User: The target is a PadR family transcriptional regulator from the Bacteroidota/Chlorobiota group.

Target sequence: MITRSLATATLRPMVLALLDGRPEYGYQIIARIRKLSGGEIDWTTGTLYPFLHGLENEGLVESFWQAAESAPRRKYYRLTPAGERALEAERTQWQQVHAMLAPLFAGGR

Starting nanobody, numbered sequentially along the chain: QVQLQESGGGLVQAGGSLRLSCAASGNALRYSDMGWYRQAPGKEREFVAAIDAFGSTDYADSVKGRFTISRDNAKNTVYLQMNSLKPEDTAVYYCASLDDDYWGQGTQVTVSS

The predicted pose of the binder on its target:
Amino acid sequence: MITRSLATATLRPMVLALLDGRPEYGYQIIARIRKLSGGEIDWTTGTLYPFLHGLENEGLVESFWQAAESAPRRKYYRLTPAGERALEAERTQWQQVHAMLAPLFAGGR
Amino acid sequence: QVQLQESGGGLVQAGGSLRLSCAASGNALRYSDMGWYRQAPGKEREFVAAIDAFGSTDYADSVKGRFTISRDNAKNTVYLQMNSLKPEDTAVYYCASLDDDYWGQGTQVTVSS
């Protein structure tokens, strides 16, 4: 079980990674995070939407209304090119954290 | 759990105006994307207007310029201001929480010629 502070620290890389490759709407993002965490992380729209709005203001994501006539109209989010670069930076940072900690946990020598 | 209750429907003459309200339970509205849909007898439910949690809006072409969706997060309420009403606007109007597919029970709007 991850602590709340560690779960909070993962919000940015997790949201960026979930938007990689295809657009998602907010409730779908919440559902995917819940599934990935085995139910341990159950964010609400009250946590996610201000965060997505902040990413949009930073130019890392953009939003659009769904055009389809037969489905509920939904606001989708996708990465911008700057958002893709931010995701790569997040991946690198978390890889570096893992590289620092893993040898210590494995033996403490 | 979200519960939505529409009000403000009624009978109005063509060219008139009407304002629909949609009250949501709790603070559910503040961070929800909301919409209005309508369904005339014998027709499929159709999109009317949407508003995101931060005020960005979208409209069906048939109502653009005549209808305005708005929200008051302090009152936990979404509105649909309907101006220049036409007989073809006659329908049951439904409020919806677009994120989780919750719908109100609907309010009847009837526009007489």

Advisor: All structures and effects here are computed, by comparing predicted interfaces, and none is measured.

User: What does F54T do to the nanobody?

Advisor: F54T is predicted to weaken binding. In the starting design, F54 in CDR2 rests against Y49 and H53 on a target helix. With threonine there, the complex cannot be modelled reliably. A small polar side chain probably cannot replace the broad face of a phenyl ring. The starting design remains the template.

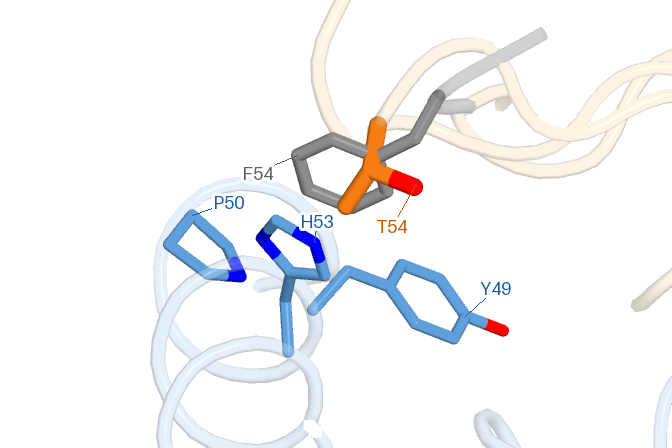
F54T is shown beside target Y49, P50 and H53, with the old side chain gray, the new one orange and target residues blue. Only one of the repeated predictions is pictured each time, with dashes for its possible hydrogen bonds; the discussion ignores those that don't recur across predictions.

User: What about F54A?

Advisor: This mutant is also a poorer predicted binder, and its placement is uncertain. Alanine leaves just a methyl group where the ring met target Y49 and H53. It adds no polar group, which suggests that losing the ring is costly in itself. F54 stays.

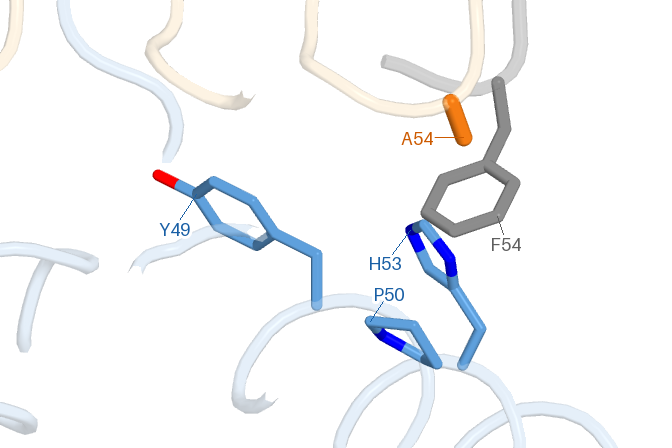
F54A is shown with target Y49, P50 and H53.

User: How does the pair L29I and D101N fare?

Advisor: The modelled interaction gets stronger, and this mutant becomes the template. Neither leucine nor isoleucine at CDR1 position 29 keeps steady contact with the target. In CDR3, D101 forms a salt bridge with target R74, whereas N101 only grazes target P72. Binder F54 also gains contact with target P50. The salt bridge appears dispensable, but neither mutation can take the credit alone.

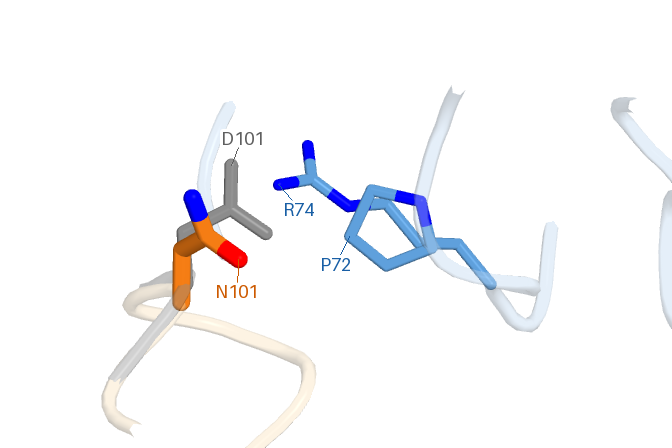
D101N is shown with target P72 and R74.

User: What happens with S32H and L98Y together?

Advisor: They are predicted to weaken binding greatly, so both are dropped. In the template, S32 in CDR1 has no consistent target contact, while the backbone of L98 in CDR3 hydrogen bonds to target R74. The mutant has no dependable placement. Either new ring might crowd the loops, and their effects cannot be separated.

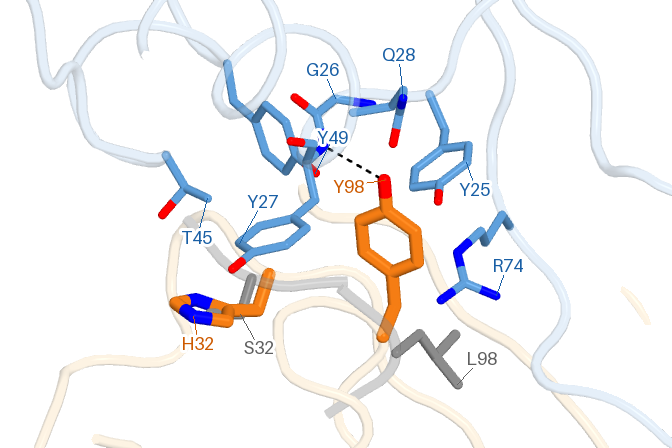
L98Y and S32H are shown with target Y25, G26, Y27, Q28, T45, Y49 and R74.

User: And F54H, which swaps one ring for another?

Advisor: F54H gives a much poorer predicted binder. The template's F54 lies against target Y49, P50 and H53, but with histidine the docking is unresolved. Histidine is smaller and more polar, so this patch seems to need a large nonpolar face as well as aromatic character. The template is unchanged.

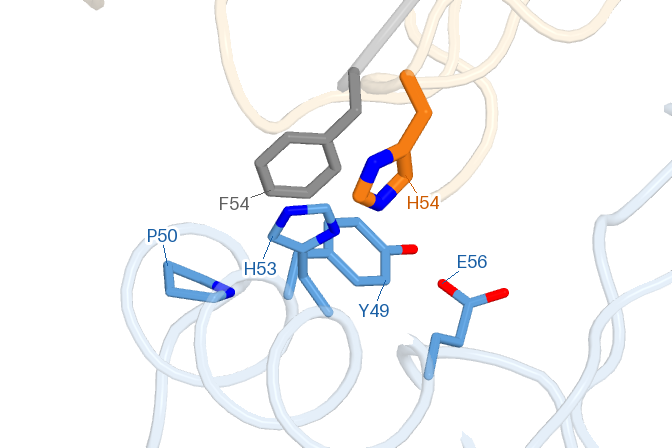
F54H is shown with target Y49, P50, H53 and E56.

User: What is the effect of A28S in CDR1?

Advisor: A28S is predicted to strengthen binding and joins L29I and D101N in the template. Neither the alanine nor the serine touches the target consistently, so the contacts do not explain the gain. An effect on the loop's shape is possible.

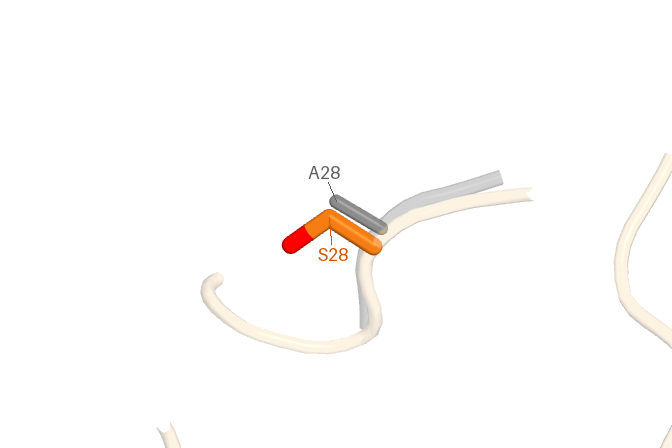
A28S is shown, with no target residue near enough to be drawn.

User: Suppose S28I is combined with N101D.

Advisor: The modelled interaction gets far weaker, and the template keeps S28 and N101. Binder S28 has no steady partner, and N101 brushes target P72 and R74. Aspartate could in principle restore the salt bridge to R74, but the mutant cannot be positioned with any certainty. The loss could come from either mutation or both.

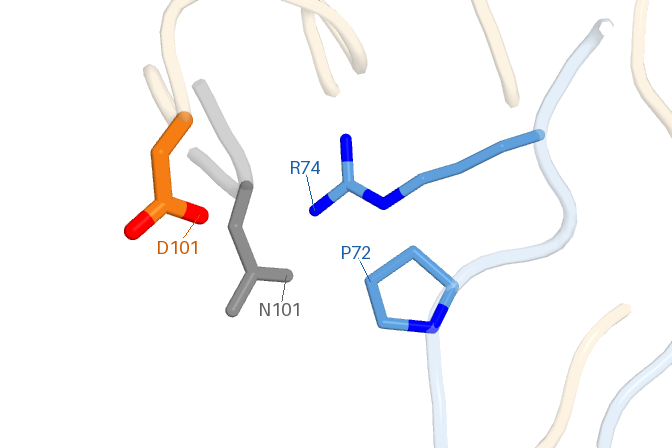
N101D is shown with target P72 and R74.

User: What does L98F do?

Advisor: Predicted binding falls sharply, so L98 is retained. The phenylalanine keeps the backbone hydrogen bond to target R74 and adds packing against target W65 and R73. Those contacts do not account for the loss, though the larger ring may strain the fit of CDR3. Touching more of the target does not guarantee a better prediction.

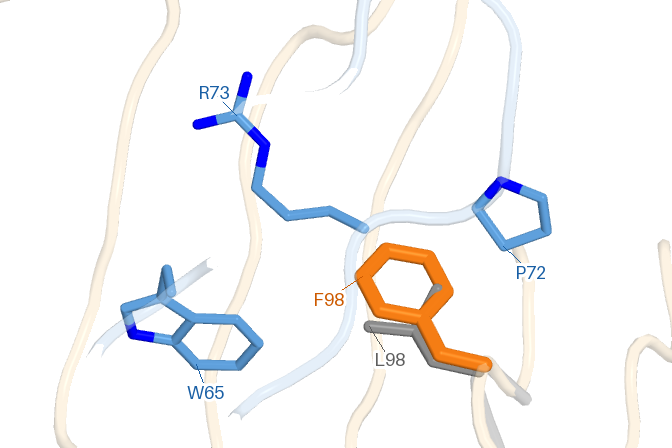
L98F is shown with target W65, P72 and R73.

User: How about S56G with D58H, both in CDR2?

Advisor: That mutant is a poorer predicted binder and is set aside. Binder S56 hydrogen bonds to target W65 and K75, and glycine loses both. H58 still lies against W65, but it offers target R73 a hydrogen bond where D58 made a salt bridge. Binder L98 gains contact with W65. Weaker pairing with the target's basic residues is a plausible cause, though neither mutation is tested alone.

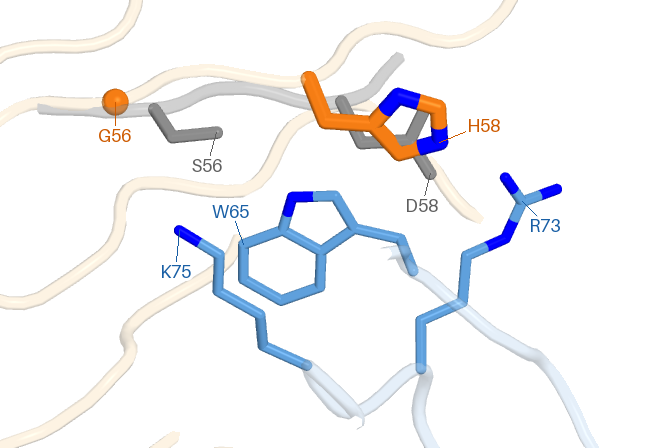
D58H and S56G are shown with target W65, R73 and K75.

User: What comes of A50L?

Advisor: A50L is predicted to weaken binding severely. The methyl group of A50, in CDR2, sits against W65 on a target strand. With leucine, no trustworthy arrangement emerges. There may be too little room beside the tryptophan for a longer side chain, and the template keeps alanine.

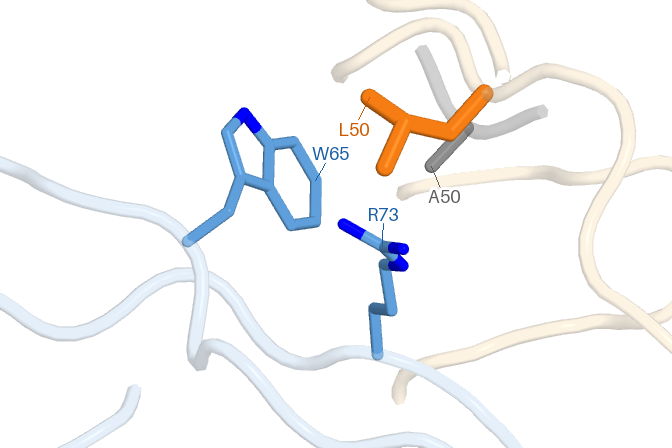
A50L is shown with target W65 and R73.

User: And I51D together with D52Y?

Advisor: The modelled interaction becomes much weaker, and neither is kept. In CDR2, I51 only skims target W65, while D52 lies against W65 and K75 and forms a salt bridge with that lysine. The mutant's contacts are uncertain. Tyrosine removes the charge that pairs with K75, and aspartate puts a charge at a position that usually faces the nanobody's core. Either could be responsible.

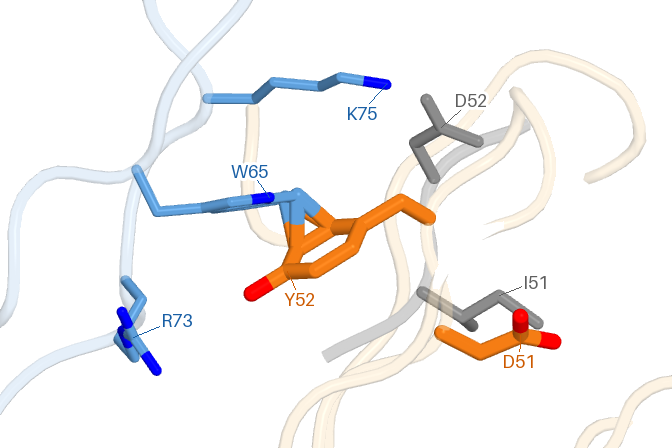
D52Y and I51D are shown with target W65, R73 and K75.

User: What does A50I give?

Advisor: It gives a far poorer predicted binder. Alanine's close contact with target W65 gives way to a complex that cannot be modelled dependably. Isoleucine and leucine branch differently yet fare alike, which points to bulk as the problem. A50 stays.

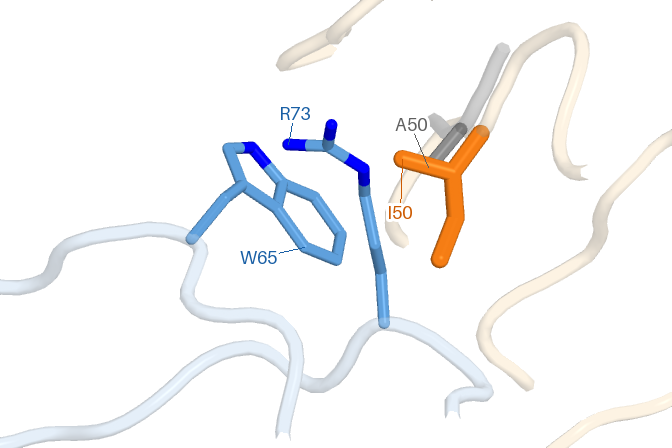
A50I is shown with target W65 and R73.

User: What about a polar residue there, A50N?

Advisor: A50N is predicted to weaken binding, though less than leucine or isoleucine, and is not adopted. Asparagine still meets target W65, but the surrounding contacts shift. Binder L98 gains contact with W65, and binder W103 with target P72. Meanwhile, binder S56 loses its hydrogen bond to target K75, and binder D99 stops packing against target Y49. Even a modest increase in size seems to disturb how the nanobody sits.

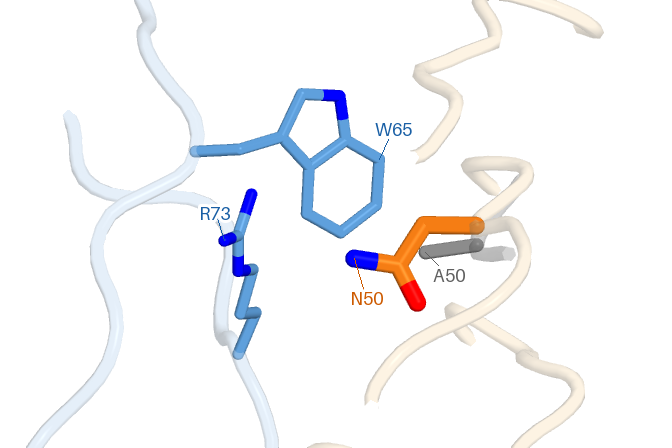
A50N is shown with target W65 and R73.

User: How does N101G compare with the template?

Advisor: Predicted binding is essentially unchanged. Binder N101 makes only glancing contact with target P72 and R74, and glycine has no steady contact at all. The asparagine side chain therefore seems to contribute little. With nothing gained, the template keeps N101.

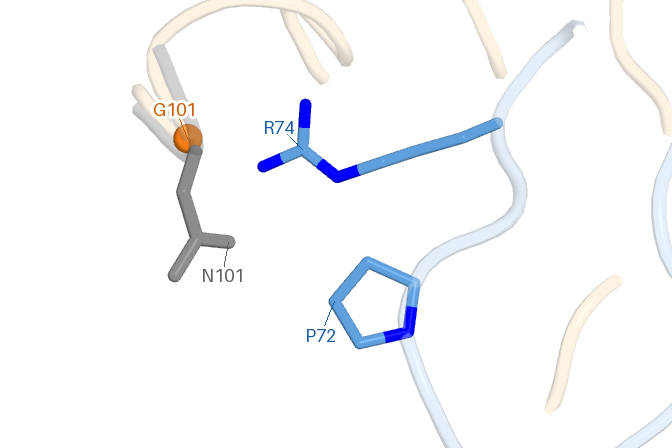
N101G is shown with target P72 and R74.

User: What happens with F54I?

Advisor: The modelled interaction weakens greatly, so F54 remains. Phenylalanine covers target Y49, P50 and H53, whereas the isoleucine mutant has no reliable docked position. Isoleucine is hydrophobic but branched, which suggests that the flat shape of the ring matters too.

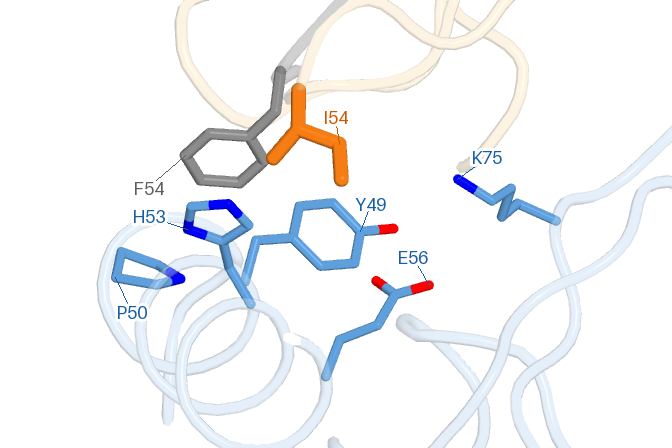
F54I is shown with target Y49, P50, H53, E56 and K75.

User: And D33N, in CDR1?

Advisor: This mutant is a better predicted binder and becomes the template. Binder D33 lies against target Y49, and N33 keeps that contact while also reaching target W65. The two side chains are nearly the same size, so a likely reason is that a neutral amide is easier to bury between aromatic rings than a charged carboxylate.

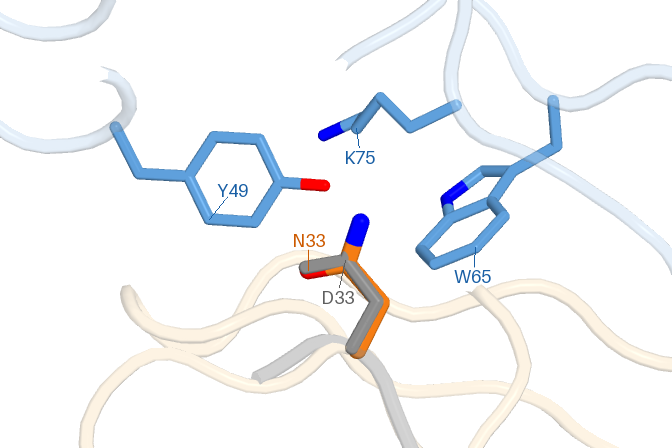
D33N is shown with target Y49, W65 and K75.

User: What does F54V do?

Advisor: F54V is predicted to weaken binding by a wide margin and is discarded. Valine still touches target H53 but no longer reaches Y49 or P50. Binder Y31 also loses its backbone hydrogen bond to target T45, and binder D99 its packing against Y49. The phenyl ring thus appears to help seat the other loops against this helix.

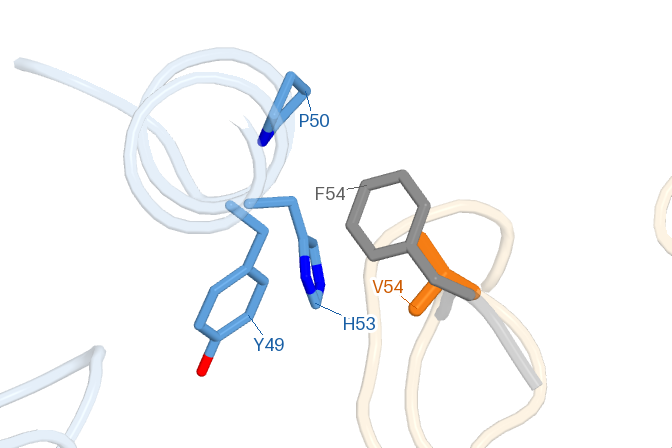
F54V is shown with target Y49, P50 and H53.

User: How does D99G in CDR3 turn out?

Advisor: The modelled interaction gets weaker, and D99 is kept. The aspartate lies against target Y27 and Y49 and hydrogen bonds to Y49, while glycine merely grazes Y27. Binder N33 loses its contact with Y49 as well. This side chain probably helps hold the tyrosine against the nanobody, and glycine may also loosen the loop.

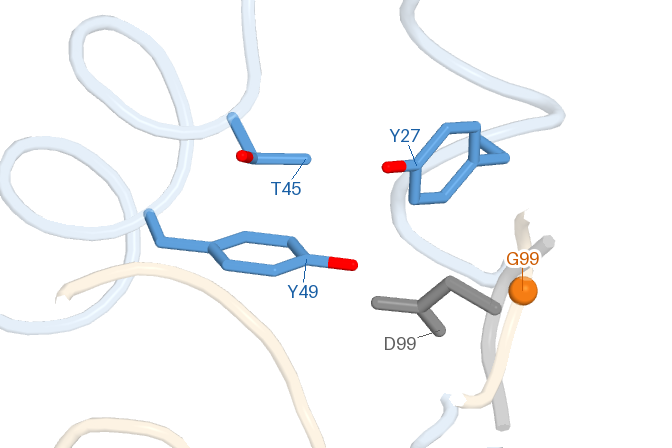
D99G is shown with target Y27, T45 and Y49.

User: What about A50D with D58W?

Advisor: The pair makes a much poorer predicted binder, and the template stands. Binder A50 and D58 both touch target W65, and D58 forms a salt bridge with target R73. The mutant's placement is unclear. Aspartate brings size and charge to the apparently tight position 50, while tryptophan at 58 is bulky and cannot make the salt bridge. The loss cannot be assigned to just one.

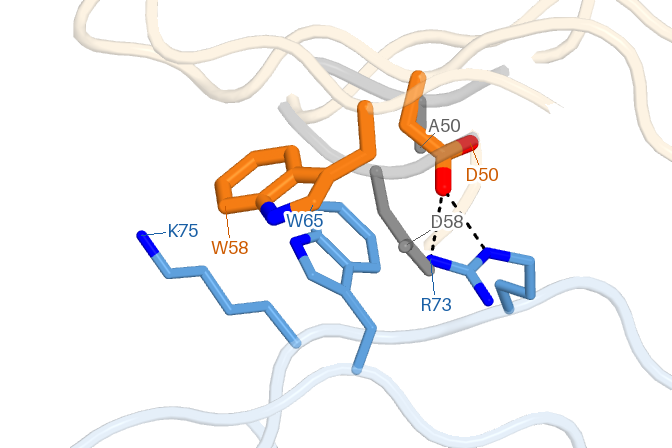
D58W and A50D are shown with target W65, R73 and K75.

User: Which design is best overall?

Advisor: It is the template carrying A28S, L29I, D33N and D101N. It is a far better predicted binder than the starting design, and its interface is modelled with confidence.

Final sequence: QVQLQESGGGLVQAGGSLRLSCAASGNSIRYSNMGWYRQAPGKEREFVAAIDAFGSTDYADSVKGRFTISRDNAKNTVYLQMNSLKPEDTAVYYCASLDDNYWGQGTQVTVSS

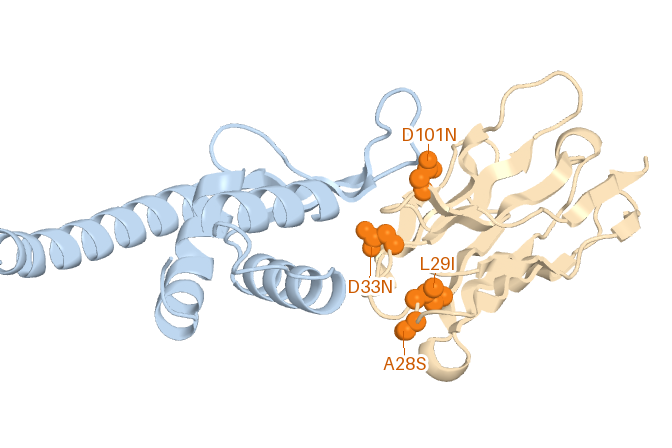
The whole final complex is shown with the target pale blue, the binder pale orange and the side chains that differ from the start as orange spheres.

User: So what does this target want from a binder?

Advisor: Along the target's helical surface, the predictions favor phenylalanine at binder position 54, covering Y49, P50 and H53. They also favor D99 against target Y27 and Y49, and neutral asparagine over aspartate at 33, between target Y49 and W65. Binder Y31, which is never varied, adds a backbone hydrogen bond to target T45 and rests on G46 and P50.

Around target W65, they favor a small alanine at binder position 50 and leucine over phenylalanine at 98. Binder D52 and D58 pair with target K75 and R73, and S56 hydrogen bonds to K75. These look worth keeping, although each is changed only alongside another mutation. Framework residues Y37 and F47, also unvaried, hold target R73. Away from the main contacts, serine is preferred to alanine at binder position 28, and position 101 appears not to need a salt bridge.

The predictions argue against smaller, branched or polar residues at 54, extra bulk at 50 or 98, glycine at 99 and, more tentatively, removing the acidic partners of target R73 and K75.